# Mutations in a nanobody designed against a bacterial DUF6881 domain-containing protein

The target was a bacterial DUF6881 domain-containing protein.

Target sequence: MEYEYLKVEWKHDIEDEPVLLYSELDSHRMELRKVEVYKNGRSDVAEKQRTTGKTKLSIEPLPSLEDIAADSQFIPAEITQREFEAAWNKNGEHE

Starting nanobody (both chains are numbered sequentially, without an antibody numbering scheme): QVQLVESGGGLVQAGGSLRLSCTASGYTFSKLIMAWYRQAPGKERELVAAIITNGNTYYADSVKGRFTISRDNTKNTVSLQMDSLKPEDTAVYYCNAKPLSEGLTGRPGFWGQGTQVTVSS

Folding the sequences together gives this model.
């Protein structure tokens, strides 16, 4: 089974909302892991058995890249597993 | 502020059909993820069906083949056609709407007040 990896840039001025969202998706576009990155560079993560902060996995399939991009505040891109893992491993657990 | 107005619930005999409707306002409807949830007495609220902005649908296993979710972006309406109803489908059915930002961040969105569906044997 091959997973898909998604990055969404979210353009906004809201202090407590993420500016980058990374998702690992199964073949039905259900989130398996998620990273949310904030303006100050901190990140929070979610997976089935572990979350930090207020980050949560979607319980519904994620929309297509085309549908996400239709809202100009979001810039989605398909990314590689390596790029996702880099974001996942930066969550600051060792600080 | 998203506002949701539900209709179509009621009492029906087993084997019968009902069509639920939910009209949304206060947001661009085509950018809302729409869903129906239900809660039976003594049970937790569960997802029944969802239709995302690209038209893809999801159904709980217990309703596949019997229920159909659809949306009409010109009328800002999501519908749930419920066929071959069974007594175990008895529940309060809730319309749920999420802006894309809520869906991407895993948040609960907005809820209607619910409509009762009762299926008698």
């Amino acid at each position: 089974m091959e997973y898909e990896y998604l990055k969404v840039e979210w353009k906004h001025d809201i202090e407590d909302e993420p500016v980058l969202l990374y998702s690992e998706l199964d073949s039905h576009r259900m989130e398996l892991r998620k990273v949310e990155v904030y303006k100050n560079g901190r990140s929070d993560v979610a997976e089935k058995q572990r979350t930090t902060g207020k980050t949560k996995l979607s319980i519904e399939p994620l929309p297509s890249l085309e549908d996400i991009a239709a809202d100009s505040q979001f810039i989605p891109a398909e990314i590689t597993q390596r790029e996702f893992e880099a974001a996942w491993n930066k969550n600051g657990e060792h600080e | 502020q998203v506002q949701l107005v539900e209709s179509g619930g009621g009492l029906v005999q087993a084997g019968g059909s009902l069509r639920l409707s939910c009209t949304a306002s206060g947001y661009t409807f085509s950018k809302l993820i729409m869903a129906w949830y239900r809660q039976a007495p003594g049970k937790e609220r569960e997802l029944v069906a969802a239709i995302i902005t690209n038209g893809n649908t999801y159904y709980a296993d217990s309703v596949k083949g019997r229920f159909t979710i659809s949306r009409d972006n010109t009328k800002n309406t999501v519908s749930l056609q419920m066929d071959s109803l069974k007594p175990e489908d008895t529940a309060v059915y809730y319309c749920n709407a999420k802006p894309l930002s809520e869906g991407l961040t895993g948040r609960p969105g907005f809820w209607g007040q619910g409509t009762q569906v009762t299926v008698s044997s």

All structures and binding outcomes described here were predicted by computation, and none was measured.

## I52D

The I52D variant, mutated in CDR2, ranked about level with the starting design, which remained the current lead. Ile52 had made no persistent contact with the target. Asp52 lay near the like charge of target Asp67, while binder Tyr58 gained packing against target Pro61. These effects may have been small or may have offset each other.

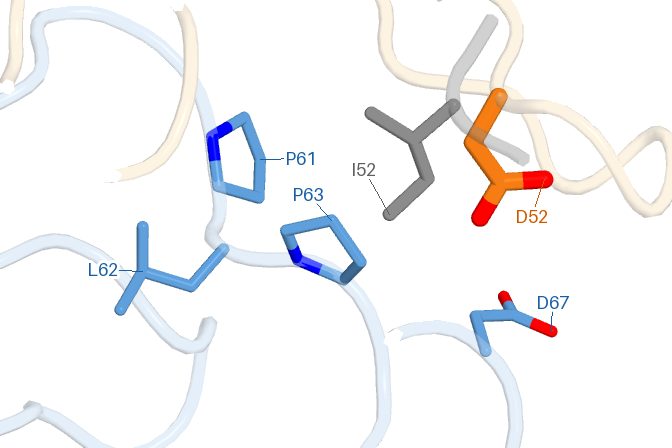
I52D near target Pro61, Pro63 and Asp67, with the old side chain in gray, the new one in orange and target residues in blue. The close-ups each come from a single predicted structure, whose polar contacts are dashed; the text counts only contacts that most of the models share.

## R107I

Predicted affinity fell with R107I in CDR3. Arg107 had formed a salt bridge with target Glu17, although it also lay near the positive charge of target Lys54. Ile107 made no lasting contact. The salt bridge was probably worth more than the relief from repulsion and the new packing of binder Ser101 against target Phe74.

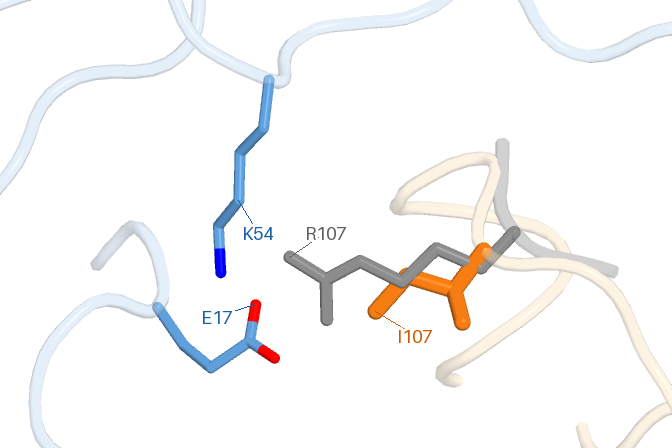
R107I with target Glu17 and Lys54.

## G106P

The CDR3 mutation G106P produced a large predicted loss. Gly106 had only grazed target Lys34, Lys56, Leu57 and Ser58, yet with proline there the nanobody could not be placed reliably on the target. Proline restricts the backbone and may have excluded a loop conformation open to glycine.

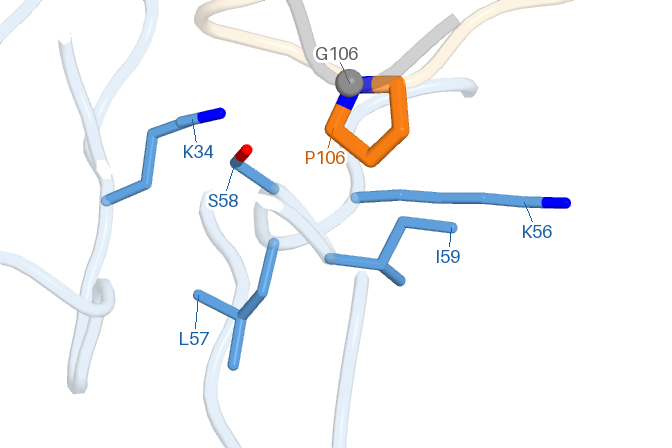
G106P beside target Lys34, Lys56, Leu57 and Ser58.

## G106R

G106R ranked far lower than the current lead. The light contacts of glycine gave way to an uncertain binding mode. A positive side chain could be unwelcome beside target Lys34 and Lys56, but charge would not explain the proline result, so the loss of glycine itself was the simpler interpretation.

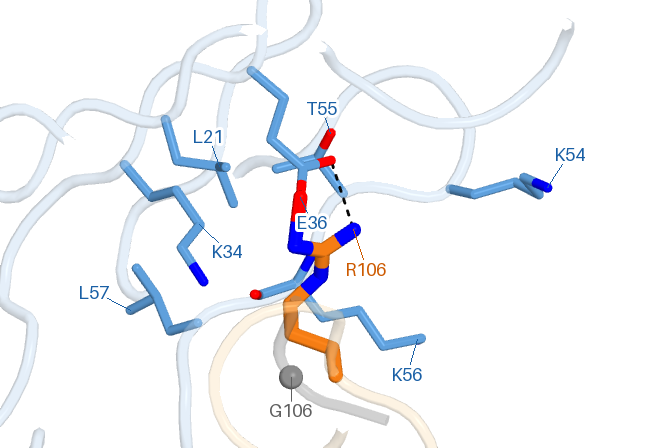
G106R among target Lys34, Glu36, Lys54 and Lys56.

## G106Y

The G106Y variant was expected to be a much weaker binder, and it yielded no dependable model of the complex. Rigid, charged and aromatic replacements had thus fared alike, suggesting that this part of CDR3 needed the small size or backbone freedom of glycine.

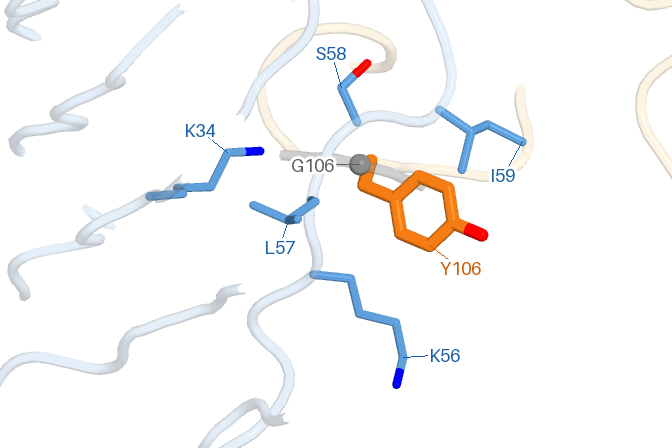
G106Y with target Lys34 and the segment from Lys56 to Ile59.

## L104N

With L104N in CDR3, predicted affinity was far lower. Leu104 had nestled against target Leu62, Ile68 and Phe74 and made a backbone hydrogen bond to target Lys34. The variant's placement was too uncertain to assign contacts. Asparagine is close to leucine in size but polar, and it probably suited this hydrophobic patch poorly.

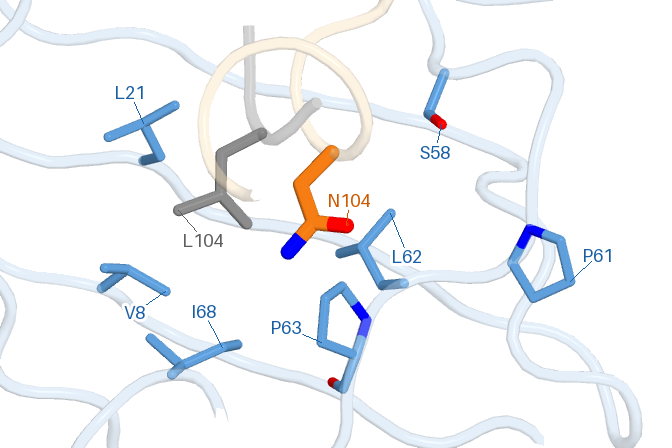
L104N, with the variant superposed on the earlier design's pose, near target Val8, Leu21, Leu62 and Ile68.

## L100Y

A large predicted loss followed L100Y, also in CDR3. Leu100 had shared target Ile68 and Phe74 with binder Leu104, whereas the tyrosine variant had no well-defined docking geometry. The longer, rigid side chain and its hydroxyl may have been hard to accommodate there.

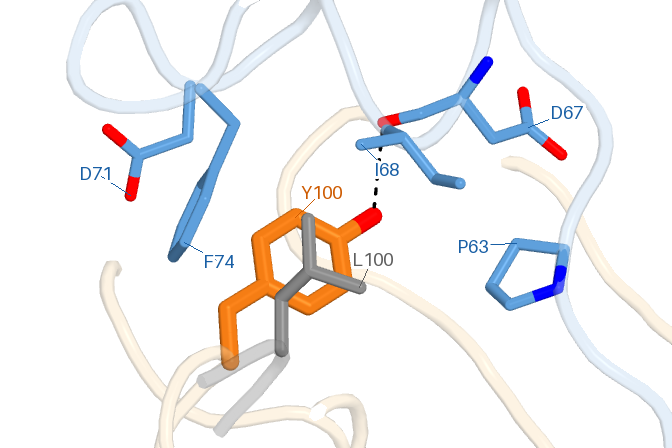
L100Y with target Ile68, Asp71 and Phe74.

## L100I

L100I left predicted affinity essentially unchanged and was not adopted. Ile100 kept the packing against target Phe74 but lost that against Ile68, and binder Ser101 gained contact with Phe74. The position appeared to tolerate different branching in an aliphatic side chain of the same size.

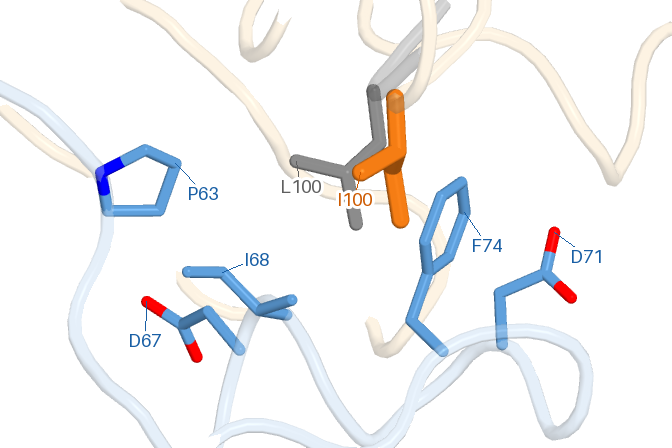
L100I with target Pro63, Ile68 and Phe74.

## I33N

In CDR1, I33N ranked about the same as the current lead. Neither isoleucine nor asparagine engaged the target consistently, which probably explained why a switch from hydrophobic to polar mattered little here.

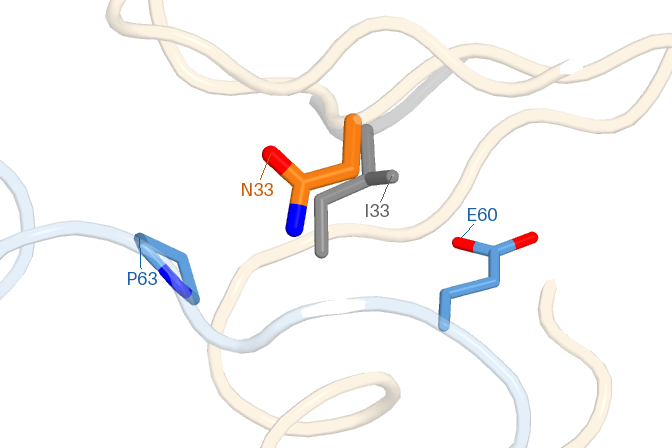
I33N with target Glu60 and Pro63.

## T105W

Predicted affinity fell sharply with the CDR3 mutation T105W. Thr105 had made only glancing contact with a mixed surface of target Trp10, Pro18, Leu21, Lys34, Glu36 and Lys56. With tryptophan, no reliable arrangement of the complex emerged, possibly because the indole ring was too bulky for the space.

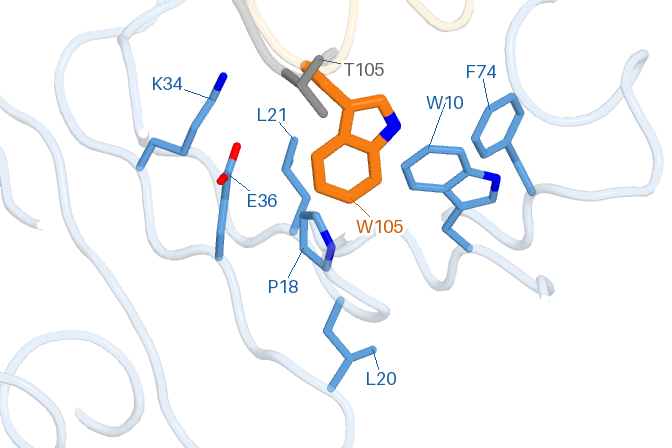
T105W among target Trp10, Pro18, Leu21, Lys34 and Glu36.

## L100W

The L100W variant ranked much lower than the current lead. Where leucine had rested against target Ile68 and Phe74, the contacts of tryptophan could not be established with confidence. Together with the tyrosine and isoleucine results, this suggested a site too confined for large aromatic rings.

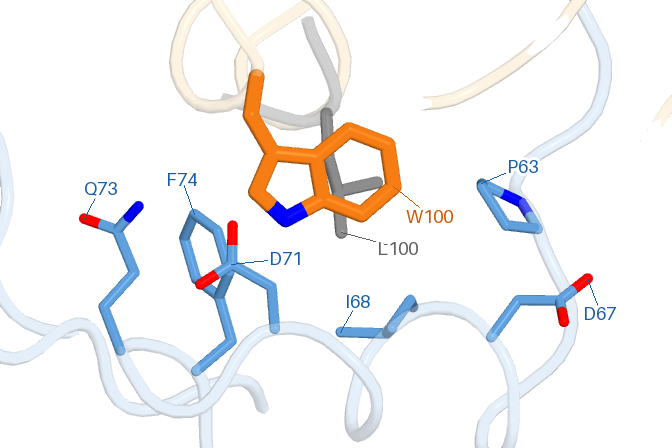
L100W near target Ile68, Asp71, Gln73 and Phe74.

## T105F

T105F gave a predicted loss, although a smaller one than T105W. Unlike the loosely engaged threonine, Phe105 packed against target Trp10, Pro18, Leu21 and Glu36. The added contacts did not explain the outcome, but the ring may have strained the loop or shielded the Glu36 carboxylate from water.

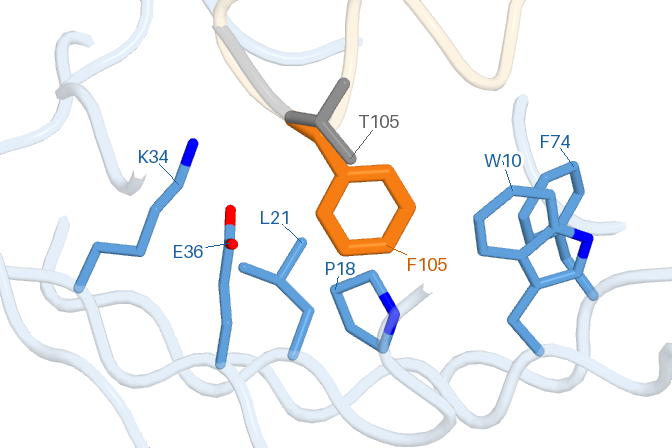
T105F with target Trp10, Pro18, Leu21 and Glu36.

## K31Y

The CDR1 variant K31Y was expected to be a weaker binder. Neither Lys31 nor Tyr31 held a stable contact with the target, so the contacts offered no explanation. Removing a positive charge near an acidic target was one possible cause.

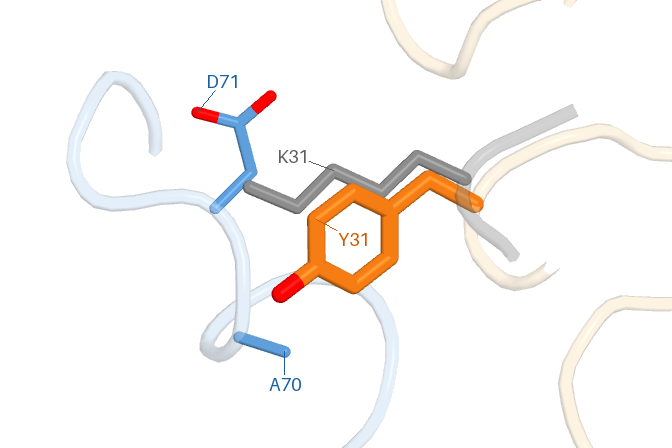
K31Y with target Ala70 and Asp71.

## T105L

T105L brought no appreciable predicted gain or loss, and threonine was retained. Leu105 turned the light contacts with target Trp10 and Pro18 into packing, while binder Glu102 came near the like charge of target Glu17. Leucine seemed easier to accommodate than the aromatic residues, although repulsion may have cancelled any benefit.

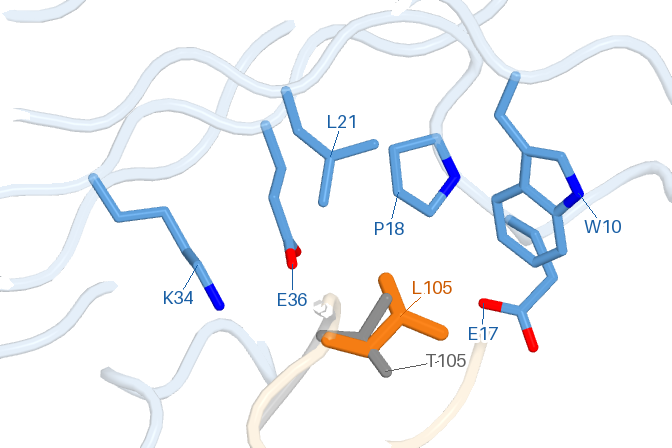
T105L beside target Trp10, Glu17 and Pro18.

## T53S

The conservative CDR2 mutation T53S ranked on a par with the current lead, which was still the starting design. It removed a methyl group at a position that lacked sustained target contact both before and after the change.

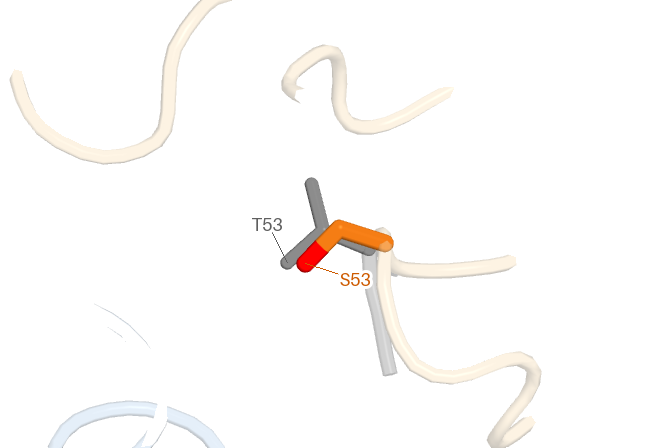
T53S, with the earlier binder superposed on the new pose and no target residue close enough to be drawn.

## N54R

Predicted affinity rose with N54R in CDR2, and this variant became the current lead. Asn54 had only brushed target Asp67. Arg54 lay against Glu66 and Asp67 in a target helix and formed salt bridges with them, so its length and positive charge probably suited this acidic surface. Binder Tyr37 and Tyr58 also gained packing against target Glu60 and Pro61, respectively.

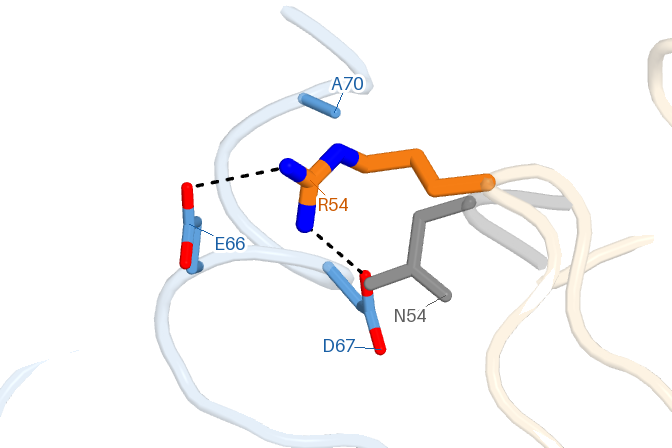
N54R, with the earlier binder superposed on the new pose, near target Glu66, Asp67 and Ala70.

## G103L

Adding the CDR3 mutation G103L gave a predicted gain, making N54R+G103L the current lead. Gly103 had scarcely reached target Ser58, whereas Leu103 packed against Glu60 and Leu62 in the same target loop. Binder Leu100 also gained contact with target Pro63. Unlike binder Gly106, this glycine apparently bordered usable space, and leucine may have extended the hydrophobic face of CDR3 into it.

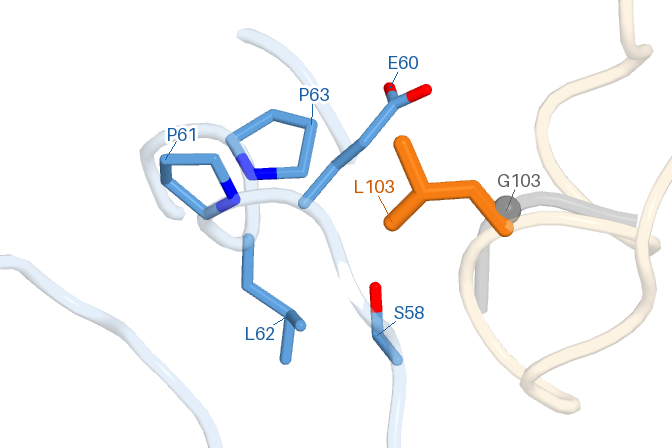
G103L along target Ser58, Glu60, Leu62 and Pro63.

## T105R

T105R ranked about equal to the current lead and was not carried forward. In that lead, Thr105 rested against target Pro18. Arg105 packed against target Trp10, Pro18 and Glu36 and formed salt bridges with Glu17 and Glu36. Binder Leu103 gained a backbone hydrogen bond to target Ser58, and binder Arg107 was no longer close to target Lys54, but binder Glu102 approached target Glu17. That repulsion, with the cost of ordering and desolvating an arginine, may have balanced the favorable changes.

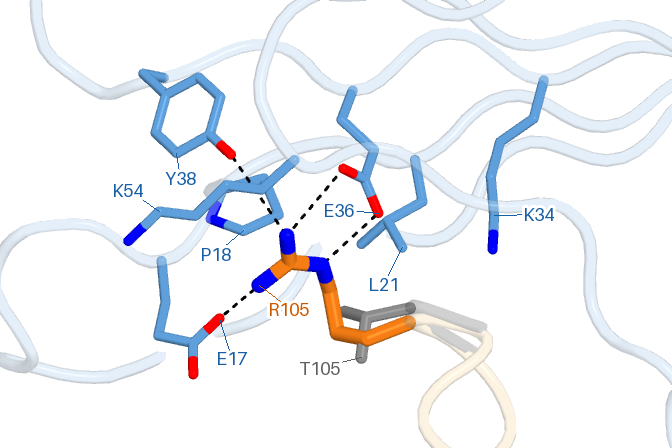
T105R among target Glu17, Pro18, Glu36 and Lys54.

## A50R

The CDR2 variant A50R was expected to be a stronger binder than the current lead, and the mutation was kept. Ala50 had made marginal contact with target Glu60. Arg50 formed a salt bridge with that residue and a hydrogen bond to the backbone of target Pro61. These polar interactions apparently outweighed the lost packing of binder Leu100 against target Pro63 and of binder Leu103 against target Glu60.

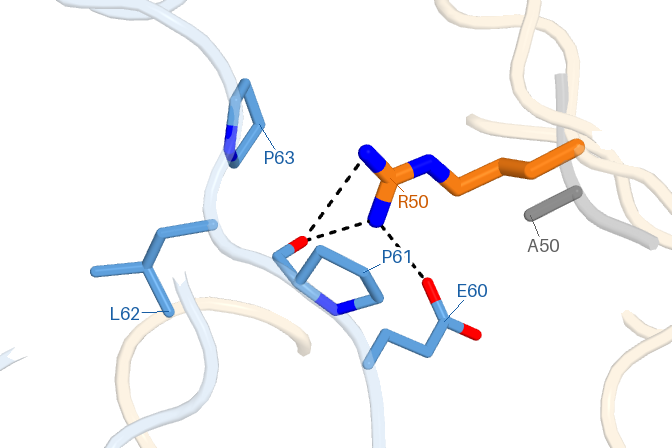
A50R beside target Glu60, Pro61, Leu62 and Pro63.

## N54R+G103L+A50R

The best design overall combined N54R+G103L+A50R. It ranked far higher than the starting nanobody, and its interface was predicted with confidence.

Final sequence: QVQLVESGGGLVQAGGSLRLSCTASGYTFSKLIMAWYRQAPGKERELVARIITRGNTYYADSVKGRFTISRDNTKNTVSLQMDSLKPEDTAVYYCNAKPLSELLTGRPGFWGQGTQVTVSS

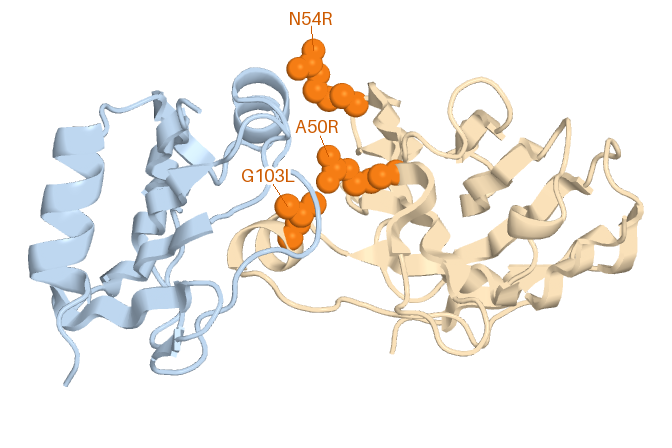
The whole final complex, with the target in pale blue, the binder in pale orange and the side chains changed by N54R+G103L+A50R as orange spheres.

## Features favored by the predictions

The predictions favored medium-sized aliphatic side chains in CDR3 against the target's hydrophobic patch. In the final model, binder Leu100 and Leu104 covered target Ile68 and Phe74, with Leu104 also contacting target Leu62 and keeping its backbone hydrogen bond to Lys34. Binder Leu103 met target Leu62 and Pro63, and binder Ser101 lay against target Trp10.

Around this core, they favored long, positive side chains within reach of target carboxylates. Binder Arg50 and Lys98 paired with target Glu60, which also accepted a hydrogen bond from framework Tyr37. Binder Arg54 formed a salt bridge with target Asp67 and, in the final model, a hydrogen bond to the backbone of Glu66. Binder Arg107 paired with target Glu17.

On the binder, the predictions argued against replacing Gly106, making position 104 polar, placing large aromatic residues at 100 or 105, and giving up the charge of Arg107. Tyrosine at 31 was also disfavored, for unclear reasons. Extra contacts alone were a poor guide, since phenylalanine, leucine and arginine each added them at position 105 without raising predicted affinity.